# Nanobody design against an Acetobacteraceae response regulator receiver domain

A loop tyrosine, lying beside a helix face rich in valine and methionine, marks the binding site on this response regulator receiver domain protein from Acetobacteraceae. All structures and binding outcomes here were computed, and none was measured.

Target: MVAHLPDDDTQPTILVVEDETVVRMVTVAMLEDMGFRAEEAANANAAIACLNPARGRPRAVLLDINVPGAQGRDMVSEIRAVWPDLPVVIASGADPEELRLRFRGRQQIDILPKPYANAELRDALGRLGL

Starting nanobody, numbered sequentially like the target: EVQLVESGGGLVQPGGSLRLSCAASGRTSSLIVMAWFRQAPGQEREFVAGILVPVDYPLYADSVRGRFTNSRDNSKNTLYLQMNSLRAEDTAVYYCAATELVDGSRHRREDFYDYWGQGTLVTVSS

Folding the sequences together gives this model.
Amino acid sequence: MVAHLPDDDTQPTILVVEDETVVRMVTVAMLEDMGFRAEEAANANAAIACLNPARGRPRAVLLDINVPGAQGRDMVSEIRAVWPDLPVVIASGADPEELRLRFRGRQQIDILPKPYANAELRDALGRLGL
Amino acid sequence: EVQLVESGGGLVQPGGSLRLSCAASGRTSSLIVMAWFRQAPGQEREFVAGILVPVDYPLYADSVRGRFTNSRDNSKNTLYLQMNSLRAEDTAVYYCAATELVDGSRHRREDFYDYWGQGTLVTVSS
């Protein structure tokens, strides 16, 4: 028997936005081992669809800013148009200093360079209060 | 850190089978990928097979798909490689490798792995 419950105060949900299947699978497993529920999106439009208020507010988003459909979009602003203060971890292979400059002045953003280990993911979430 | 020890290599006839083992010890709980590479004389090391440890998801090189099977014994931190229908071109030293990092495509590259065993020789007689 499987219960399909929305996320609540017993198991917070992280939305994982990642198009590479290997990275997404492993990241979900790491998050579940940390006590989170994970929802998955493989592209920008799927990510926005997962943020629908009827599905409940995730605790944070782990966002690869290079997923299909994200080019030319400010995904953090789109996410925050639905959930204004939603924490976001930016996962990227780009230079971390360039990313920090790009997101300078935005609150509750953390940068997670790819490739990453379990400890680095845990630390990024911890810096955002998770 | 992590130590890797391979075993199970030997001499086998074409069409035969061998099972390799890679025992991992030390701080193994953080491992993300365990893999087999092989190196024939005069060749570079090449990816053979791997497993995404957190999800037990196998990866195979095209040259061995359908003939080799990865599996893992979680309680022993041991990666197995069942090699069936062996061919002369499978002759090589087989190395176990491991990494703590997540990446989409680098799992097939030897420079992605920080931990390596000493290797075990597989000879397919020809």

Initially, the binder's CDR1 and CDR2 lay against the target helix at Val22, Met25, Val26 and Met30. CDR3 bridged that helix and the target's Pro115–Tyr116 loop, with binder Val102 hydrogen-bonded to Tyr116, backbone to backbone. Each candidate changed the reference, meaning the best binder so far.

Candidate 1. Gly104→Tyr was computed to be strongly negative for binding. The CDR3 glycine had only grazed target Glu20, Val22 and Val23, and the variant had no reliable pose. The ring may have lacked room, or the loop may have needed glycine's flexibility.

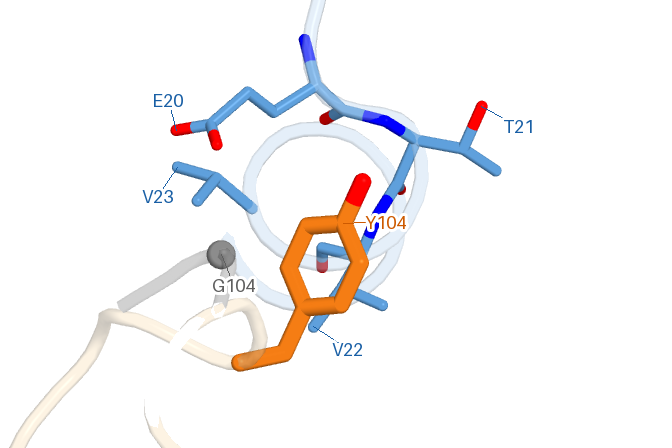
Gly104→Tyr overlaid on the earlier pose near Glu20, Val22 and Val23, with the old side chain gray, the new one orange and target residues blue. Each close-up shows one of several predicted models, with close polar atoms joined by dashes; the text counts only contacts that most of the models share.

Candidate 2. Carrying Tyr57→Phe + Leu101→Val, the binder was predicted to attach less firmly. Tyr57 in CDR2 had rested on target Met25, and Leu101 in CDR3 on Pro115 and Tyr116. No dependable pose emerged to separate the lost hydroxyl from the shortened side chain.

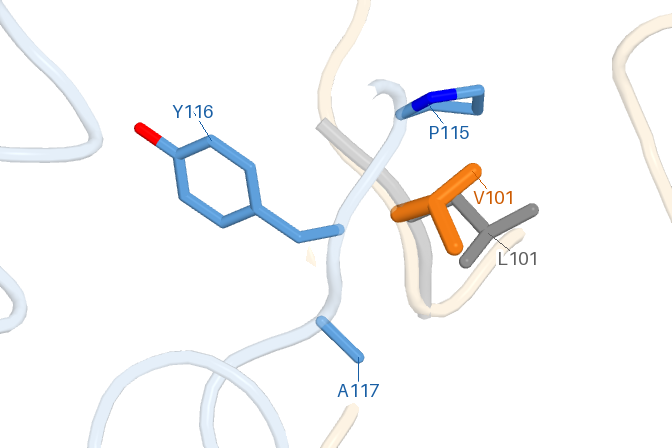
Leu101→Val beside target Pro115, Tyr116 and Ala117.

Candidate 3. Following Leu52→Thr + Leu101→Val, the binder was expected to bind about as tightly as the reference, which was retained. In CDR2, the smaller Thr52 kept target Val26 but lost Val22, which binder Tyr57 picked up. Val101 held the target loop and added Ala117. Its tolerance here cast suspicion on Phe57 in candidate 2.

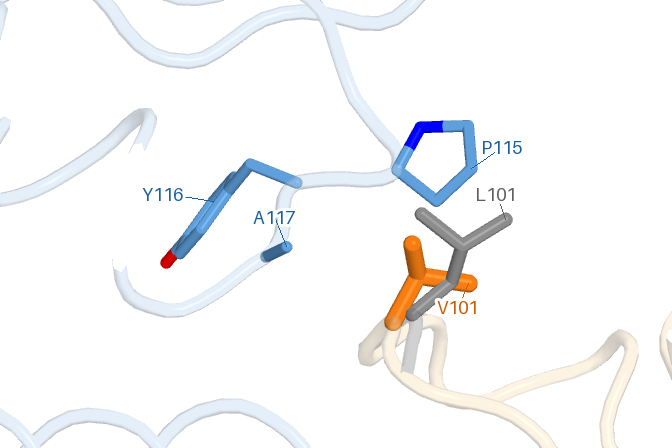
Leu101→Val with target Pro115, Tyr116 and Ala117.

Candidate 4. The Leu52→Tyr variant showed greatly improved predicted binding and became the reference. Like leucine, tyrosine touched target Val22 and Val26, but its broad ring probably covered them better. Nearby, binder Val55 gained Val26, and Tyr57 moved from Met25 to Val22.

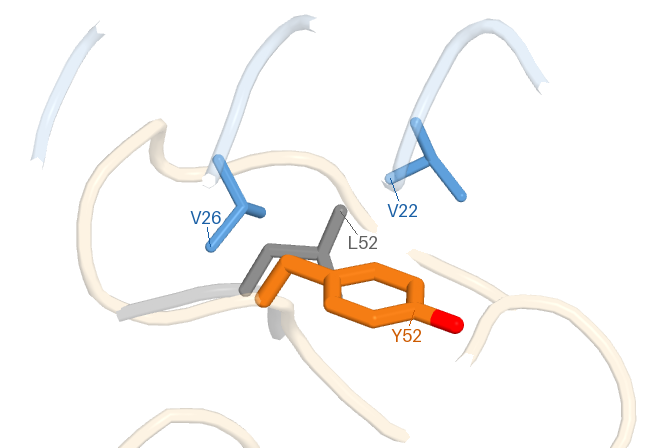
Leu52→Tyr against target Val22 and Val26.

Candidate 5. Val55→Lys + Arg106→Tyr was strongly negative for computed binding and left no credible pose. Val55 had sat on target Met25 and Val26, a nonpolar patch presumably unsuited to a charge. Arg106 in CDR3 had leaned on target Pro115, and either change could have been responsible.

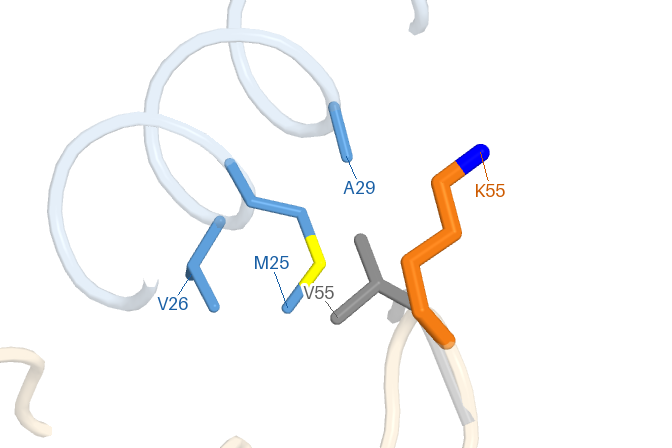
Val55→Lys near target Met25, Val26 and Ala29.

Candidate 6. With Tyr52→Phe + Leu101→Ala, modelled attachment was far less firm. Phe52 kept target Val22 and Val26, whereas Ala101 reached only Pro115, giving up Tyr116 and Ala117. Binder Ile32 in CDR1 also lost Val26. Reduced loop coverage seemed the likelier cause, though the missing hydroxyl may have mattered.

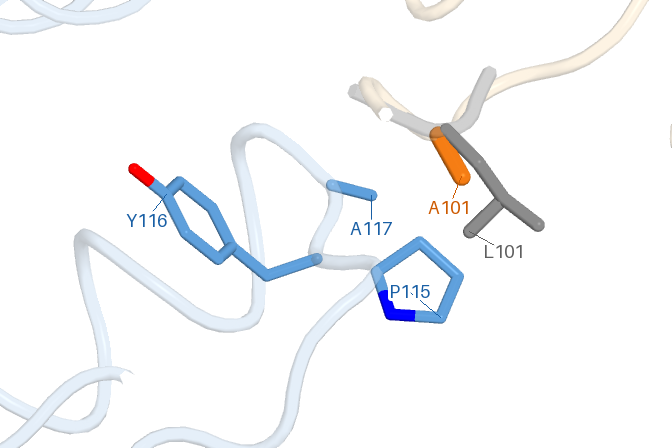
Leu101→Ala beside target Pro115, Tyr116 and Ala117.

Candidate 7. After Val55→Met + Gly104→Arg, the binder was predicted to bind much less tightly. Its pose was uncertain, so the fate of the packing on target Met25 and Val26 was unknown. Methionine preserved nonpolar character, while a bulky residue at 104 echoed candidate 1, making arginine the stronger suspect.

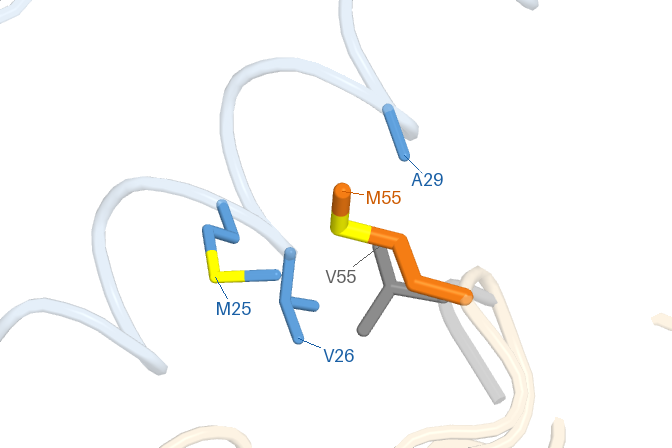
Val55→Met overlaid on the earlier pose near target Met25, Val26 and Ala29.

Candidate 8. The Leu101→Trp + Asp103→Trp variant showed sharply reduced predicted binding. Trp101 extended the loop contacts to target Glu120, Trp103 packed on Pro115 where aspartate had merely brushed it, and binder Ser105 gained a backbone hydrogen bond to Glu20. However, binder Val102 lost Val26 and Met30, and Arg106 lost Pro115. The large rings may have levered CDR3 off the helix.

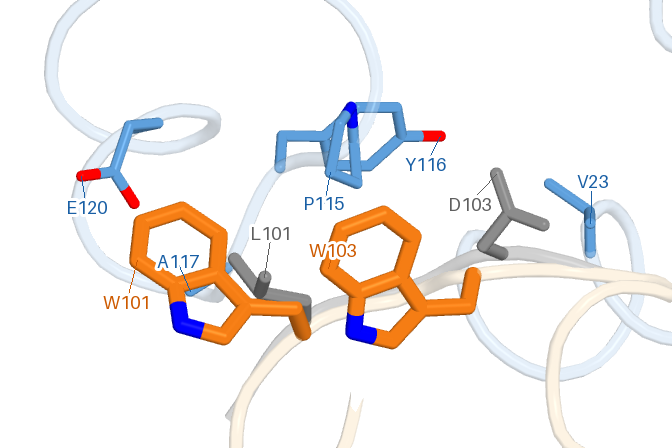
Leu101→Trp + Asp103→Trp among target Val23, Pro115, Tyr116, Ala117 and Glu120.

Candidate 9. Pro54→Ile was computed to be negative for binding. The CDR2 proline had scarcely reached target Val26 and Ala29, and isoleucine packed on both, so the contacts did not explain the result. A side chain branched next to the backbone may have fitted this loop poorly.

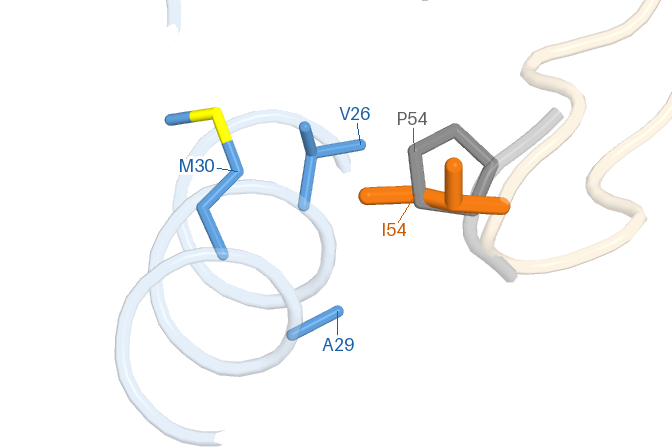
Pro54→Ile facing target Val26, Ala29 and Met30.

Candidate 10. Carrying Val102→Phe + Asp103→Gln, the binder was expected to attach much less firmly. Phe102 kept valine's packing on target Val23, Val26, Met30 and Tyr116, along with the backbone hydrogen bond, and Gln103 settled on Pro115. Binder Ile32 lost Val26 and Arg106 lost Pro115, but neither change could be singled out.

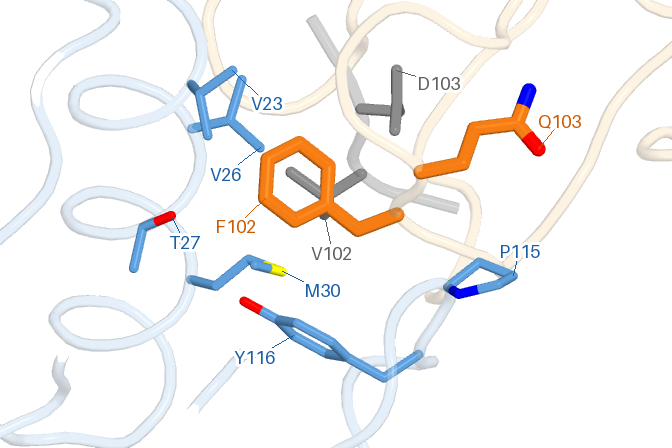
Val102→Phe + Asp103→Gln among target Val23, Val26, Met30, Pro115 and Tyr116.

Candidate 11. Following Tyr57→Asp + Gly104→Ser, predicted binding was far less tight. Ser104 formed a hydrogen bond to target Glu20, but Asp57 hardly reached Val22, on which tyrosine had packed. Losing that cover or replacing the glycine apparently outweighed the new bond.

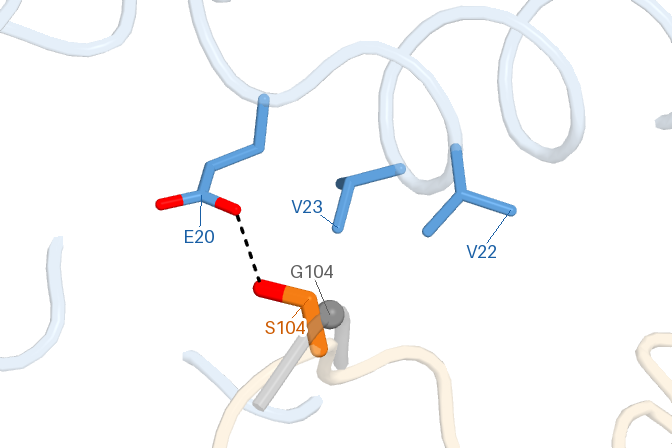
Gly104→Ser near target Glu20, Val22 and Val23.

Candidate 12. The Tyr52→Leu + Arg106→Phe variant showed greatly reduced computed binding and no trustworthy pose. Returning to leucine removed the favorable ring from target Val22 and Val26. Since the starting binder had docked with leucine, replacing Arg106 beside target Pro115 may have added to the loss.

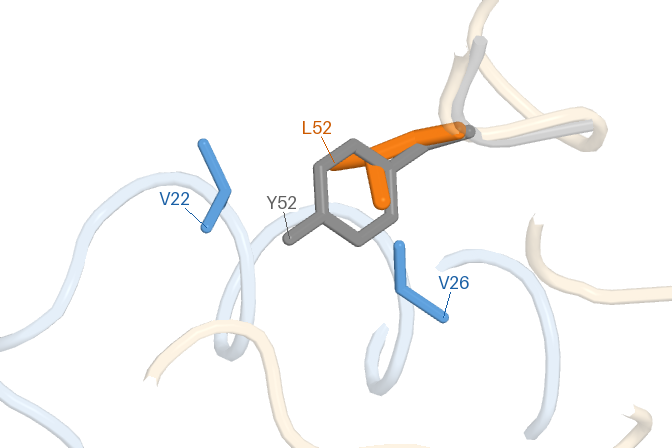
Tyr52→Leu beside target Val22 and Val26.

Candidate 13. Leu101→Pro + Gly104→Asp was strongly negative for modelled binding, and the binder could not be placed reliably. Proline replaced the side chain covering target Pro115 to Ala117 and may have distorted the backbone next to the Tyr116 hydrogen bond. Aspartate could also have been repelled by target Glu20.

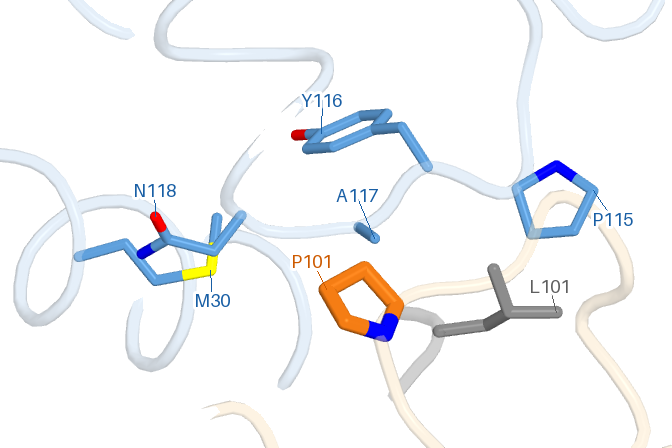
Leu101→Pro overlaid on the earlier pose near target Met30, Pro115, Tyr116, Ala117 and Asn118.

Candidate 14. Carrying Glu100→Ile + Val102→Phe, the binder was predicted to attach more firmly and became the reference. In CDR3, Glu100 had skimmed target Tyr116, Ala117 and Asn118, whereas Ile100 packed on Ala117, a plausible nonpolar match. Phe102 kept valine's contacts, and binder Ile32 and Arg106 lost the same contacts as in candidate 10. The opposite outcomes therefore pointed to Ile100 helping, Gln103 hurting, or both.

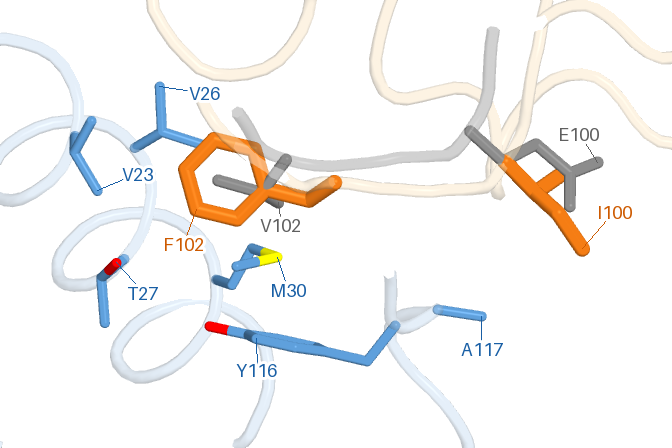
Glu100→Ile + Val102→Phe among target Val23, Val26, Met30, Tyr116 and Ala117.

Candidate 15. After Leu101→Phe + Gly104→Ser, the binder was expected to bind less tightly. Phe101 retained target Pro115, Tyr116 and Ala117, and Ser104 again hydrogen-bonded to Glu20, but binder Phe102 lost Met30. As in candidate 8, a ring at 101 coincided with its neighbor losing helix contact, although serine may have contributed.

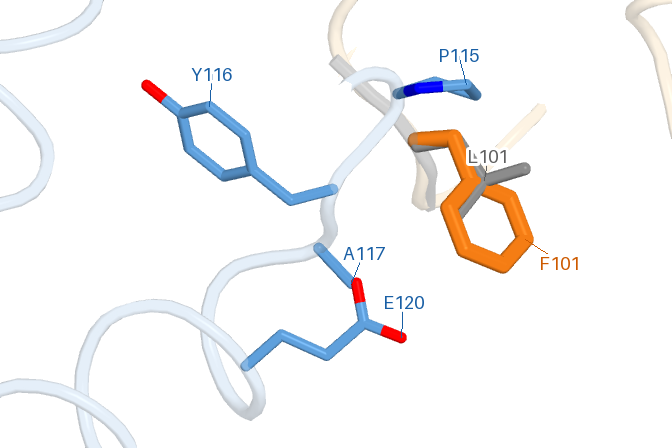
Leu101→Phe beside target Pro115, Tyr116, Ala117 and Glu120.

Candidate 16. The Asp103→Glu variant showed reduced predicted binding. Aspartate packed on target Pro115 in this reference, and glutamate did too, leaving the difference unexplained by contacts. With charge unchanged, the extra length probably mattered, consistent with the glutamine and tryptophan variants.

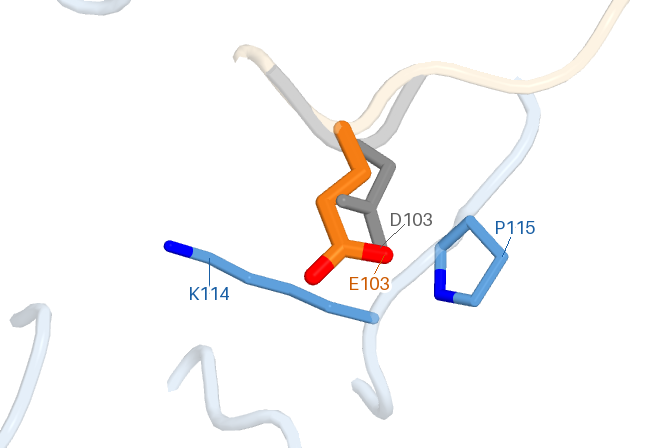
Asp103→Glu near target Lys114 and Pro115.

Candidate 17. Pro54→Leu + Phe112→Leu was computed to be positive for binding and was kept. Leu54 packed on target Ala29 and Met30, reaching a methionine that neither proline nor isoleucine had. Leu112 in CDR3 kept phenylalanine's contact with Pro115, and binder Ser105 gained a hydrogen bond to Glu20. Wider helix coverage may have helped, but neither change was tested alone.

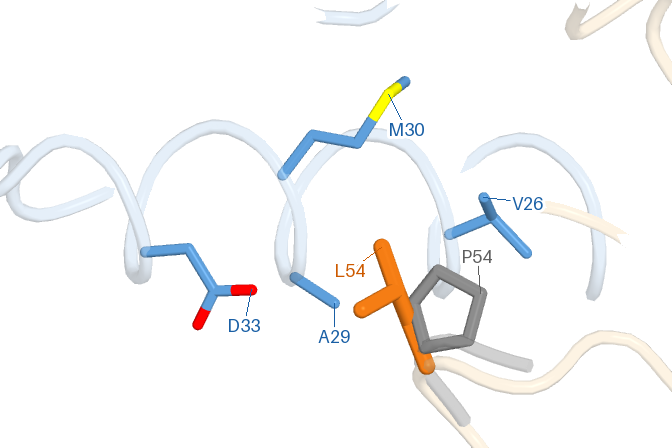
Pro54→Leu facing target Val26, Ala29, Met30 and Asp33.

Candidate 17 was the best design overall, with a confidently modelled interface and far better predicted binding than the start. It carried Leu52→Tyr + Pro54→Leu + Glu100→Ile + Val102→Phe + Phe112→Leu.

Final nanobody: EVQLVESGGGLVQPGGSLRLSCAASGRTSSLIVMAWFRQAPGQEREFVAGIYVLVDYPLYADSVRGRFTNSRDNSKNTLYLQMNSLRAEDTAVYYCAATILFDGSRHRREDLYDYWGQGTLVTVSS

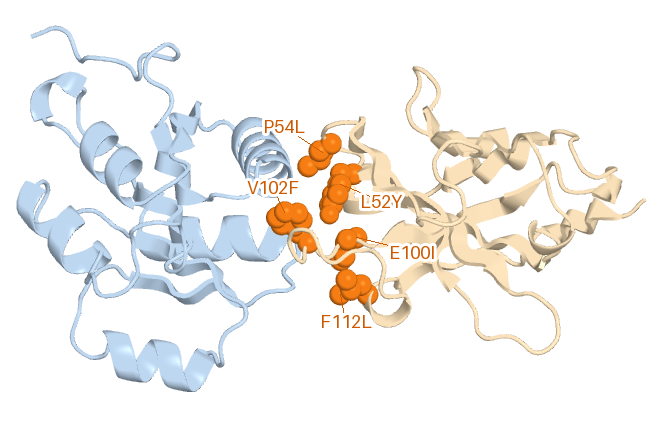
The final complex, with the target pale blue, the binder pale orange and side chains differing from the start as orange spheres.

## What the target wants from a binder

The predictions favored nonpolar coverage of both helix and loop. On the helix, the clearest preference was binder Tyr52 over target Val22 and Val26, supported by Ile32 and Leu54 at Met30, Val55 at Met25 and Tyr57 at Val22. A hydrophobic residue at binder 102, valine or phenylalanine, bridged the two surfaces while its backbone bonded to target Tyr116. Along the target's Pro115 to Ala117 stretch, the predictions favored medium aliphatic side chains at binder 100, 101 and 112, with the short Asp103 alongside and Ser105 bonding to target Glu20.

The predictions argued against tyrosine at binder 104, isoleucine at 54 and glutamate at 103. On evidence from paired changes only, they also discouraged other replacements of Gly104, charges at 55 or 57, aromatics at 106, and alanine, proline or aromatics at 101. Added contacts did not guarantee better predicted binding, particularly when position 102 lost part of its hold on the helix.